Edits to an antibody Fv modelled against NEDD8

The target was the ubiquitin-like protein NEDD8: MLIKVKTLTGKEIEIDIEPTDKVDRIKERVEEKEGIPPQQQRLIFSGKQMNDDKTAADYKVQGGSVLHLVLALRGGDSILTPCV

The starting Fv, with its heavy and light chains each numbered sequentially, was: VH: EVQLLESGPGLVKPSQTLSLTCTVSGGSIIDDDDVWSWIRQHPGKGLEWIGYITYSGRANYNPSLKSRVAMSVDTSKNQFSLTLSSVTAADTAVYYCARMGRFLFFADIWGQGTLVTVSS VL: DIQMTQSPSSLSASVGDRVTIACRASQSIFAYLNWYQQKPGKAPKLLIYAADSLESGVPSRFSGSGSGTDFTLTISSVRPEDFATYFCQQFFTDSLTFGQGTKVDIK

The two are predicted to dock like this:
């Protein structure tokens, strides 16, 4: 199924995933397209951060769903500095 | 289900310090995905963000209030608190505590709000 | 600080009307914008996050659009329960700011 991954800067990509794909696999698909290591990726769906060990189906992701990508640019999460 | 409740005095005299506490129930304040926030609303007007704090005690404040505001967290009581010093009538407002997601900074859970009046 | 300016300050609408509310940022905030609804005597409620994503449990008649400096909240067919004040909020900077609000009255 095709889903969209969207940044808060307006960049959109489409990726093809299966409902059984884990979130860490989805991050690998994003890396293939954008060159961003999965460790630097935070995927948000329905307002919640997606856990790597869960599947797309666990979050009820469907064809045409939009995931938000937020980047952790320093490898650690700075709560006082929003990622760009 | 997580709930937030503000507590503290509803009347404060000018030049004194306003102190409020937010009690979190139905969940833990110790949460890496959230920041704990204070937001106020002046009578008949819009919303003003005061600040947020992590459960570990790292805070960020509205620059216009930074010199007068302090926030703290007490994880053993599942509470976070606000102090605002040297209050004037301009600080009269309904004060809300809220849970915010740390990545998208939206407040998805709000307390009911408490009116604080600054008057002689 | 990024100033958020909403227009109009208030409006009246009949049930079934399409209502649009504008929010303008003083500089580009890309899509770093959230929308809230506040009914009289109640705390605000999140409607839309990241400019155009609908919060769980919010009716599909609500939608958000825009990026950069100009944003719109739309109610496609207003209902009596939509009588409220609506706020936009930016999170592009560490200094979170809200618009001044738009009051929607239902005739």
């Amino acid at each position: 199924m095709l889903i969209k991954v969207k940044t808060l800067t307006g960049k959109e990509i489409e990726i093809d995933i299966e409902p059984t794909d884990k979130v860490d696999r989805i991050k690998e698909r994003v890396e293939e397209k954008e060159g961003i290591p999965p460790q630097q990726q935070r995927l948000i769906f329905s307002g919640k951060q997606m856990n790597d060990d869960k599947t797309a189906a666990d979050y009820k992701v469907q064809g045409g769903s939009v995931l938000h990508l937020v980047l952790a640019l320093r490898g650690g999460d700075s709560i006082l500095t929003p990622c760009v | 289900e997580v709930q937030l409740l503000e507590s503290g005095p509803g009347l404060v005299k000018p030049s004194q310090t306003l102190s409020l506490t937010c009690t979190v129930s139905g969940g833990s304040i110790i949460d890496d995905d959230d920041v704990w926030s204070w937001i106020r609303q002046h009578p008949g007007k819009g919303l003003e963000w005061i600040g947020y704090i992590t459960y570990s005690g790292r805070a960020n404040y509205n620059p216009s209030l930074k010199s007068r505001v302090a926030m703290s967290v007490d994880t053993s009581k599942n509470q976070f608190s606000l102090t605002l010093s040297s209050v004037t009538a301009a600080d009269t407002a309904v004060y809300y505590c809220a849970r915010m997601g740390r990545f998208l900074f939206f407040a998805d859970i709000w307390g009911q709000g408490t009116l604080v009046t600054v008057s002689s | 600080d990024i100033q958020m300016t909403q227009s109009p300050s208030s409006l009246s609408a009949s049930v079934g009307d399409r209502v649009t509310i504008a929010c303008r940022a003083s500089q580009s905030i890309f899509a770093y914008l959230n929308w809230y609804q506040q009914k009289p005597g109640k705390a605000p409620k999140l409607l839309i996050y990241a400019a155009d994503s609908l919060e769980s449990g919010v009716p599909s008649r609500f939608s958000g659009s825009g990026s950069g400096t100009d944003f719109t909240l739309t109610i496609s067919s207003v209902r009596p329960e939509d009588f409220a004040t609506y706020f936009c909020q930016q999170f592009f900077t560490d200094s979170l700011t809200f618009g001044q609000g738009t009051k929607v009255d239902i005739k």

All structures and all effects on binding came from computational prediction, and none was measured.

The first variant was heavy F106T + light D52E. In the starting design, the initial template, heavy Phe106 lay against target Gly47 and light Asp52 formed a salt bridge with target Lys6. Predicted binding was essentially unchanged, and the template was kept. Heavy Thr106 made no steady contact, while light Glu52 preserved the salt bridge. The longer acid apparently served the same purpose, and the ring at Gly47 seemed dispensable in this setting.

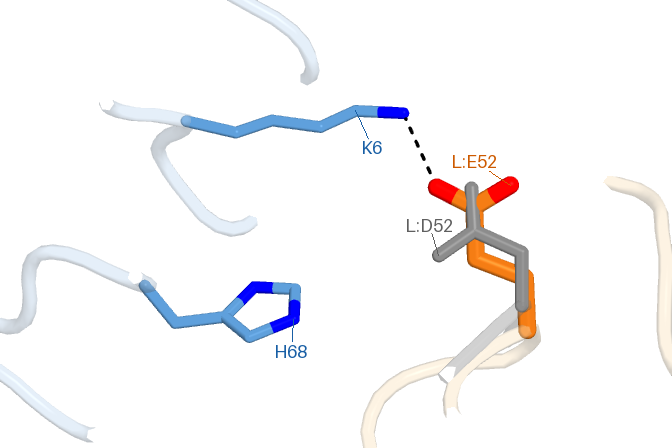
Light D52E near target Lys6 and His68, with the old side chain gray, the new one orange and target residues blue. Only one of the repeated predictions is pictured each time, with dashes for its possible hydrogen bonds; some don't hold up in repeat predictions, and the text doesn't count them.

Next came light F30G + F91Y, at phenylalanines that touched target Thr9 and Leu8, respectively. The pair hurt predicted binding and was dropped. The complex could not be placed with confidence, so no new contacts could be read. Removing a side chain beside Thr9 or bringing a hydroxyl near the nonpolar Leu8 could each have been responsible.

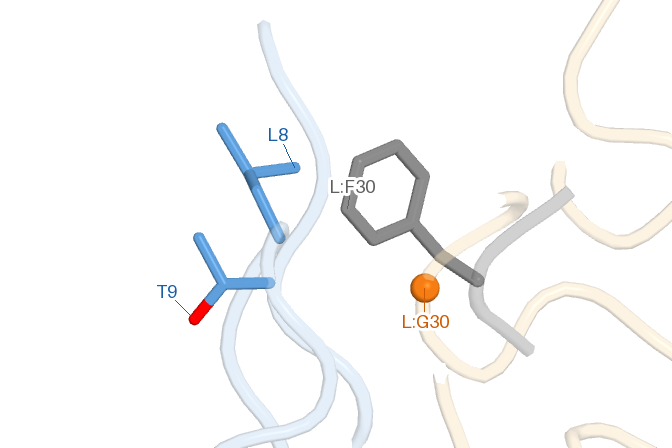
Light F30G near target Leu8 and Thr9.

Heavy F105V replaced a ring that only grazed target Ile79. This binder was expected to bind more avidly than the template, and took its place. Heavy Val105 settled against target Leu80, as did heavy Val35, while heavy Arg58 gained contact with target Ile79 and a hydrogen bond to the backbone of target Asp77. The smaller side chain probably let this stretch of the target lie closer to the heavy chain.

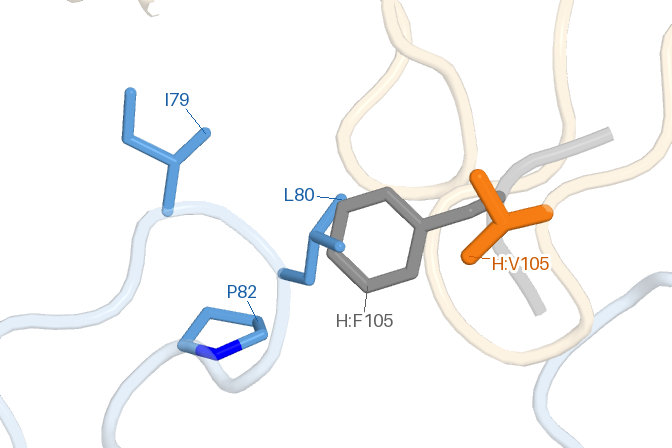
Heavy F105V near target Ile79, Leu80 and Pro82.

In heavy G101L + heavy F103L + light E55Q, only heavy Phe103 had been a steady contact, resting on target Arg42, Ile44 and Gln49. The calculation suggested better binding, and all three edits entered the template. Heavy Leu101 reached target Ile44, and heavy Leu103 kept the old partners while adding target Val70 and Pro82. Light Gln55 skimmed target Ser46 and Gly47, and light Tyr49 bonded to the Ser46 backbone, although heavy Leu104 lost touch with target His68. Fuller coverage of the hydrophobic surface around Ile44 was a plausible cause, but no edit could be credited alone.

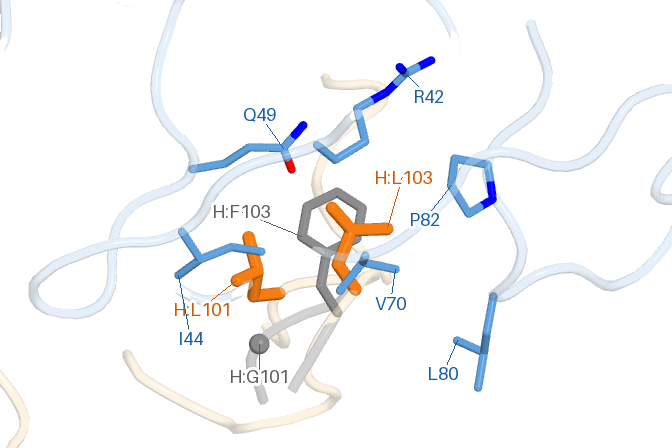
Heavy F103L + G101L near target Arg42, Ile44, Gln49, Val70 and Pro82.

Heavy F106T + light D52Y altered the contact with target Gly47 and the salt bridge to target Lys6. Modelled binding under these edits was severely impaired, and the template stood. No reliable arrangement of the complex emerged. Since F106T had been tolerated alongside a glutamate, albeit in an earlier template, suspicion fell on exchanging the negative charge for a bulky, neutral tyrosine.

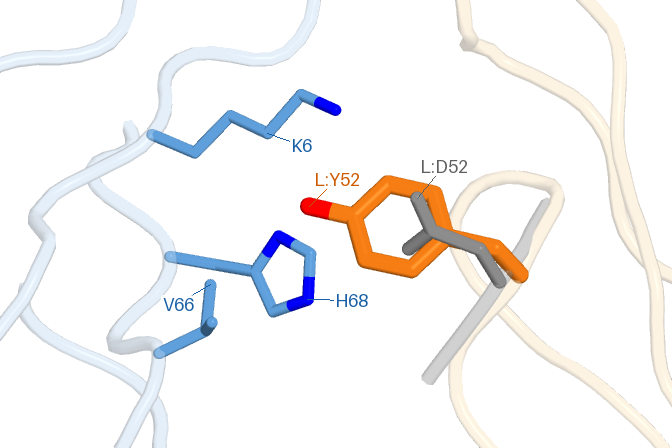
Light D52Y near target Lys6, Val66 and His68.

The variant heavy A59M + light F30Y + light A50P changed residues that, in that order, brushed target Ile79, touched target Thr9 and lay against target His68. Its predicted binding was impaired, and it was set aside. The old contacts persisted, light Pro50 added target Leu8, and heavy Leu104 regained target His68. These contacts did not explain the decline, though proline may have strained its loop.

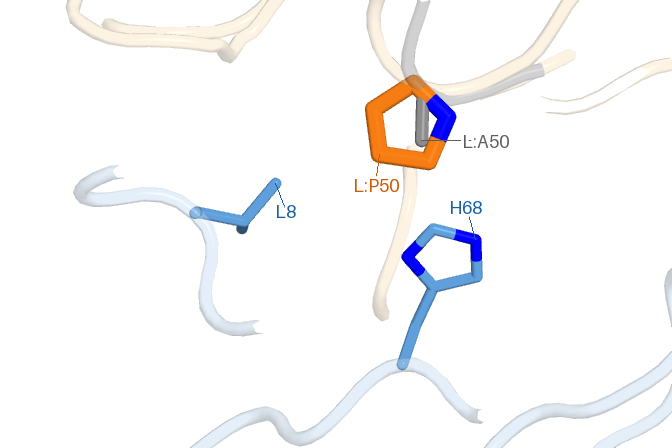
Light A50P near target Leu8 and His68.

Light D52N exchanged the acid paired with target Lys6 for an amide of nearly the same shape. It hurt predicted binding badly and was not kept. Light Asn52 only skirted target Lys6 and His68, and a new contact between light Ser53 and His68 did not compensate. With glutamate tolerated and both neutral replacements in much poorer variants, the charge appeared to be what mattered here.

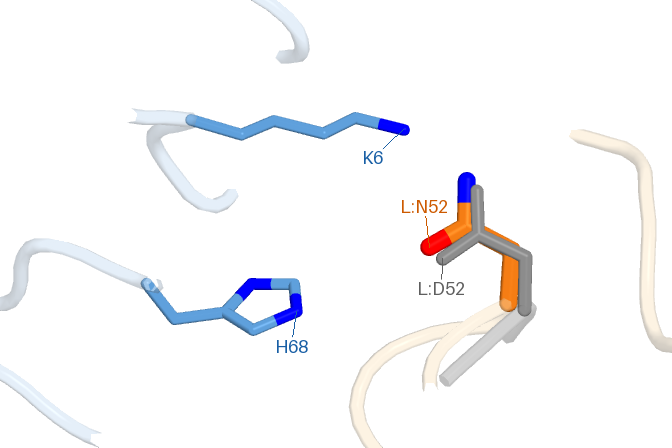
Light D52N near target Lys6 and His68.

Heavy L104M + light A31L involved two residues on target Leu8. Heavy Leu104 also touched target Ile44, and light Ala31 shared a backbone-to-backbone hydrogen bond with Leu8. The binder was expected to hold the target more tightly, and it became the template. All those interactions survived, while heavy Met104 extended to target His68 and light Leu31 to target Lys6. Longer nonpolar side chains probably filled space at the edges of the patch, though their separate shares were unknown.

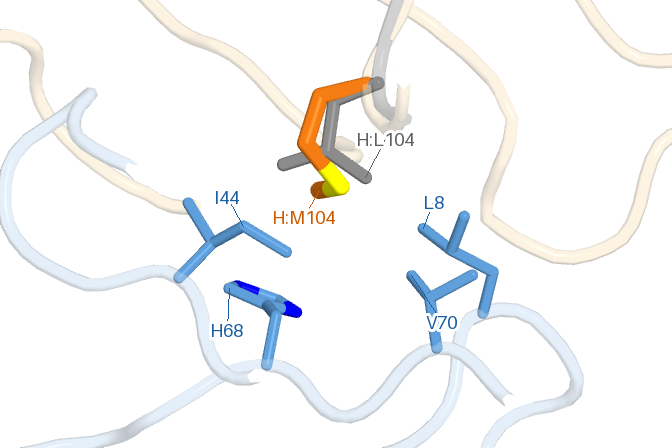
Heavy L104M near target Leu8, Ile44, His68 and Val70.

Heavy T54S + V105W replaced a threonine at the fringe of target Ile79 and the valine on target Leu80. The prediction pointed to poorer binding, so the template remained. Heavy Ser54 had no steady partner, and heavy Trp105 met target Pro82 instead of Leu80. Heavy Arg58 lost its bond to the target Asp77 backbone, heavy Arg102 lost target Leu80, and heavy Leu103 lost Pro82. As with the original phenylalanine, a large ring at heavy 105 seemed to crowd this segment, although T54S may have contributed.

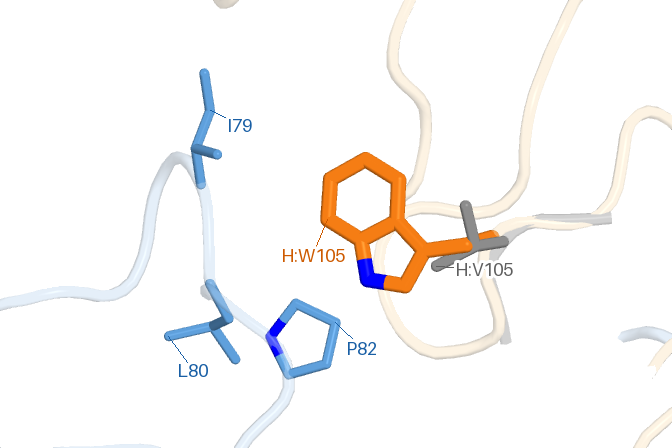
Heavy V105W near target Ile79, Leu80 and Pro82.

In heavy D34Y + light F30Q, the aspartate had no steady target contact and the phenylalanine rested on target Thr9. Computed binding under the pair was improved, and both edits were carried forward. Heavy Tyr34 likewise made no steady contact, and light Gln30 stayed on Thr9. Light Leu31 gained target Gly10, while light Tyr49 stopped pressing against target Ser46. Glutamine may have suited the small, polar threonine better than a ring did, but an indirect effect of heavy Tyr34 was also possible.

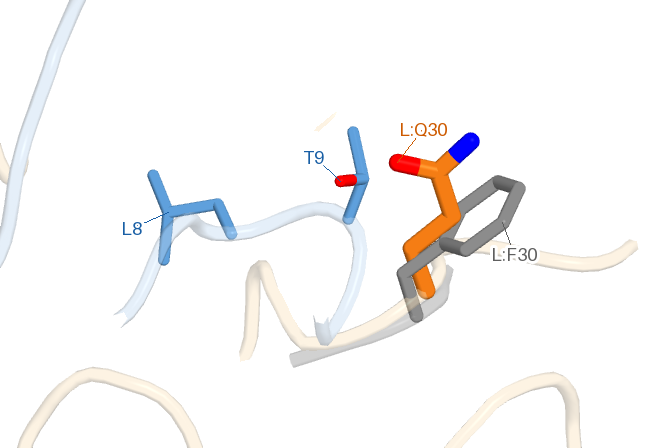
Light F30Q near target Leu8 and Thr9.

Light F92R changed a residue with no steady hold on the target. The variant's predicted binding was about the same, and the template was retained. Light Arg92 found no partner either, which probably explained why so large a chemical change mattered so little.

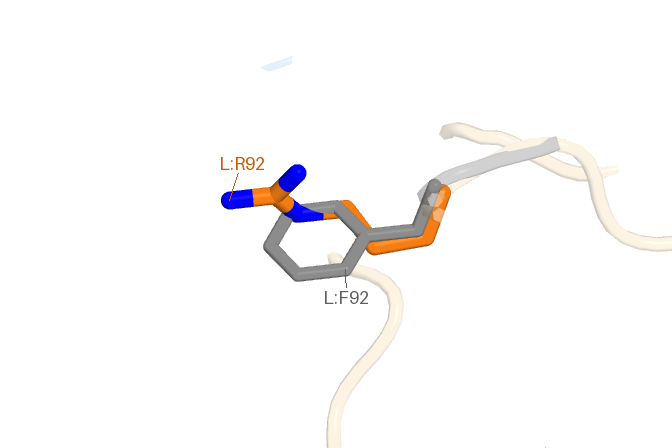
Light F92R, with no target residue close enough to be drawn.

Light S53N + D94Y replaced a serine hydrogen-bonded to target His68 and an aspartate that glanced off target Ser78 and Leu80. The pair greatly weakened predicted binding and was discarded. Light Asn53 kept the bond and also leaned on His68, whereas light Tyr94 made no steady contact. Heavy Tyr52 lost target Leu80, and heavy Arg58 lost both target Ile79 and its bond to the target Asp77 backbone. The location of these losses suggested that D94Y had disturbed that segment, without clearing S53N.

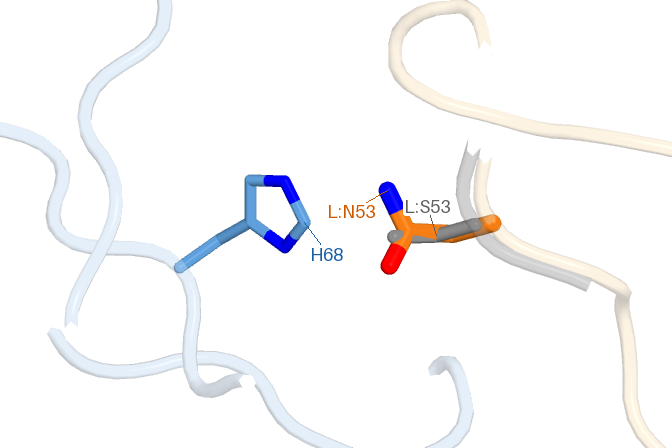
Light S53N near target His68.

Light Y32R + D94L altered a tyrosine on target Leu8 and the same aspartate near target Ser78 and Leu80. This binder was expected to bind less avidly than the template and did not replace it. Light Arg32 stayed on Leu8, and light Leu94 reached target Ile79. However, heavy Tyr52 lost Leu80, heavy Arg58 lost Ile79, and heavy Arg102 lost a hydrogen bond to the Ile79 backbone. Similar losses had now accompanied both replacements of light Asp94, hinting that it helped organize this region.

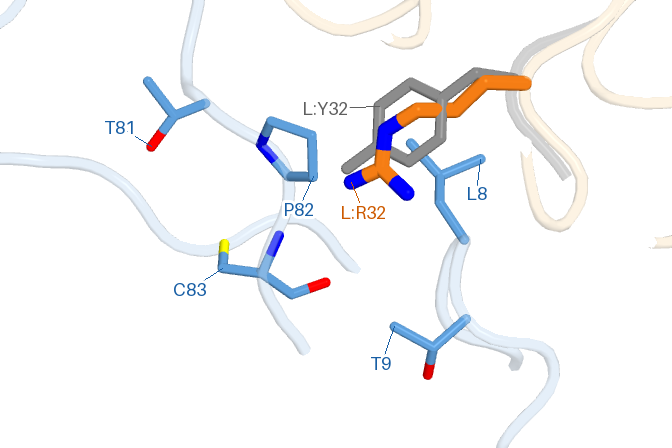
Light Y32R near target Leu8, Thr9, Thr81, Pro82 and Cys83.

The next variant was heavy L103F + light Y32W + light S56T. Heavy Leu103 touched target Arg42, Ile44, Val70 and Pro82, light Tyr32 touched target Leu8, and light Ser56 lay just within reach of target Ser46. The calculation suggested far poorer binding, and the template was kept. Light Trp32 and Thr56 bonded to the backbones of Leu8 and Ser46, respectively, but heavy Phe103 lost Ile44 and Pro82. The new hydrogen bonds may have been outweighed by a poorer central fit, or the tryptophan may itself have been too bulky.

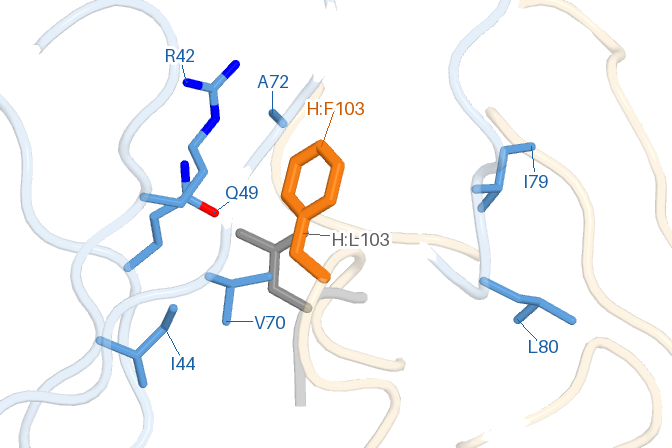
Heavy L103F near target Arg42, Ile44, Gln49 and Val70.

Heavy L101G + light Q30F restored two starting residues. The leucine had been lightly touching target Ile44, Gly47 and Gln49, and the glutamine lay on target Thr9. Predicted binding under these edits was sharply impaired, and neither was adopted. Heavy Gly101 made no steady contact, while light Phe30 still met Thr9. Heavy Leu103 traded target Pro82 for Gln49, heavy Asp33 lost Gln49, and light Tyr49 regained target Ser46. Heavy Leu101 may have braced its loop, but the cost could not be divided between the reversions.

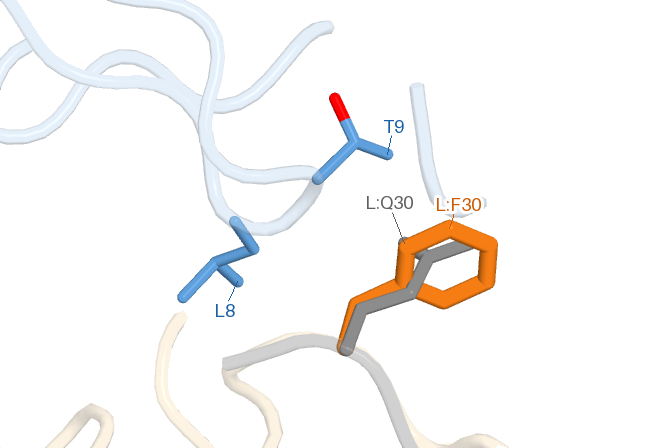
Light Q30F near target Leu8 and Thr9.

Heavy L103I + light Y32L changed the leucine spanning target Arg42, Ile44, Val70 and Pro82, and the tyrosine on target Leu8. The variant's modelled binding was much worse, so the template stayed. Heavy Ile103 exchanged Pro82 for target Gln49, and light Leu32 remained on Leu8. Light Tyr49 gained Ile44, but heavy Asp33 lost Gln49 and light Leu31 lost target Gly10. Isoleucine branches closer to the backbone than leucine and perhaps fitted less well, although both substitutions for heavy Leu103 had come with an edit at light 32.

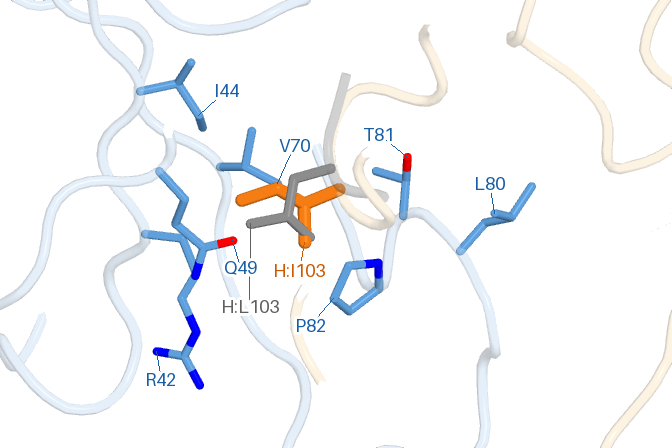
Heavy L103I near target Arg42, Ile44, Gln49, Val70 and Pro82.

Light Y32R + S53A + F92R replaced the tyrosine on target Leu8, the serine bonded to target His68 and a phenylalanine without a steady partner. Together they helped predicted binding and gave a new template. Light Arg32 remained on Leu8, presumably through its aliphatic stem, light Ala53 only brushed His68, and light Arg92 stayed clear. Heavy Val35 regained target Leu80, while heavy Arg102 lost its bond to the target Ile79 backbone. The contacts did not readily explain the gain. The result did suggest that the His68 hydrogen bond was expendable and that D94L had been the likelier liability in the earlier pairing with Y32R.

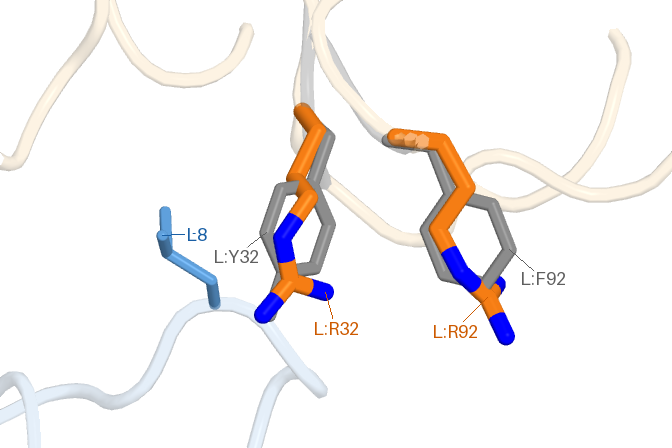
Light Y32R + F92R, with target Leu8 drawn.

That variant was the best overall, with a confidently modelled interface and far better predicted binding than the start. It carried heavy D34Y + G101L + F103L + L104M + F105V and light F30Q + A31L + Y32R + S53A + E55Q + F92R.

Its sequence was: VH: EVQLLESGPGLVKPSQTLSLTCTVSGGSIIDDDYVWSWIRQHPGKGLEWIGYITYSGRANYNPSLKSRVAMSVDTSKNQFSLTLSSVTAADTAVYYCARMLRLMVFADIWGQGTLVTVSS VL: DIQMTQSPSSLSASVGDRVTIACRASQSIQLRLNWYQQKPGKAPKLLIYAADALQSGVPSRFSGSGSGTDFTLTISSVRPEDFATYFCQQFRTDSLTFGQGTKVDIK

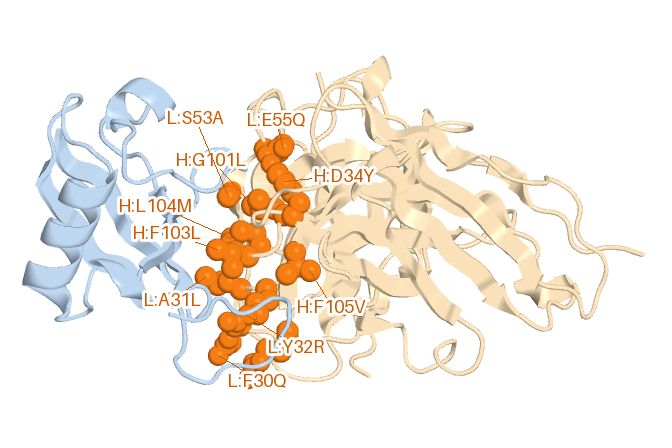
The whole final complex, with the target pale blue, the binder pale orange and side chains that differ from the start as orange spheres.

The predictions favored aliphatic side chains over the target's Leu8, Ile44 and Val70 surface: leucine at heavy 101 and 103, methionine at heavy 104 and leucine at light 31, whose backbone bonded to Leu8. Light Phe91 and Arg32 also covered Leu8, with light Gln30 on target Thr9, light Ala50 on target His68 and light Tyr49 bonded to the backbone of target Ser46 and Gly47. Most of these preferences rested on combined edits.

The clearest predicted needs, each supported by a single edit, were an acid at light 52 to pair with target Lys6 and a compact nonpolar residue such as valine at heavy 105. The latter joined heavy Val35, Tyr52, Arg58 and Arg102 in holding the target's Asp77 to Leu80 segment.

The predictions argued against neutralizing light 52 or placing a large ring at heavy 105 and, less directly, against glycine at heavy 101, replacing heavy Leu103, or putting a bulky hydrophobic residue in place of light Asp94. Added contacts were no guarantee of stronger predicted binding, particularly when they came at the expense of the salt bridge or the existing hydrophobic fit.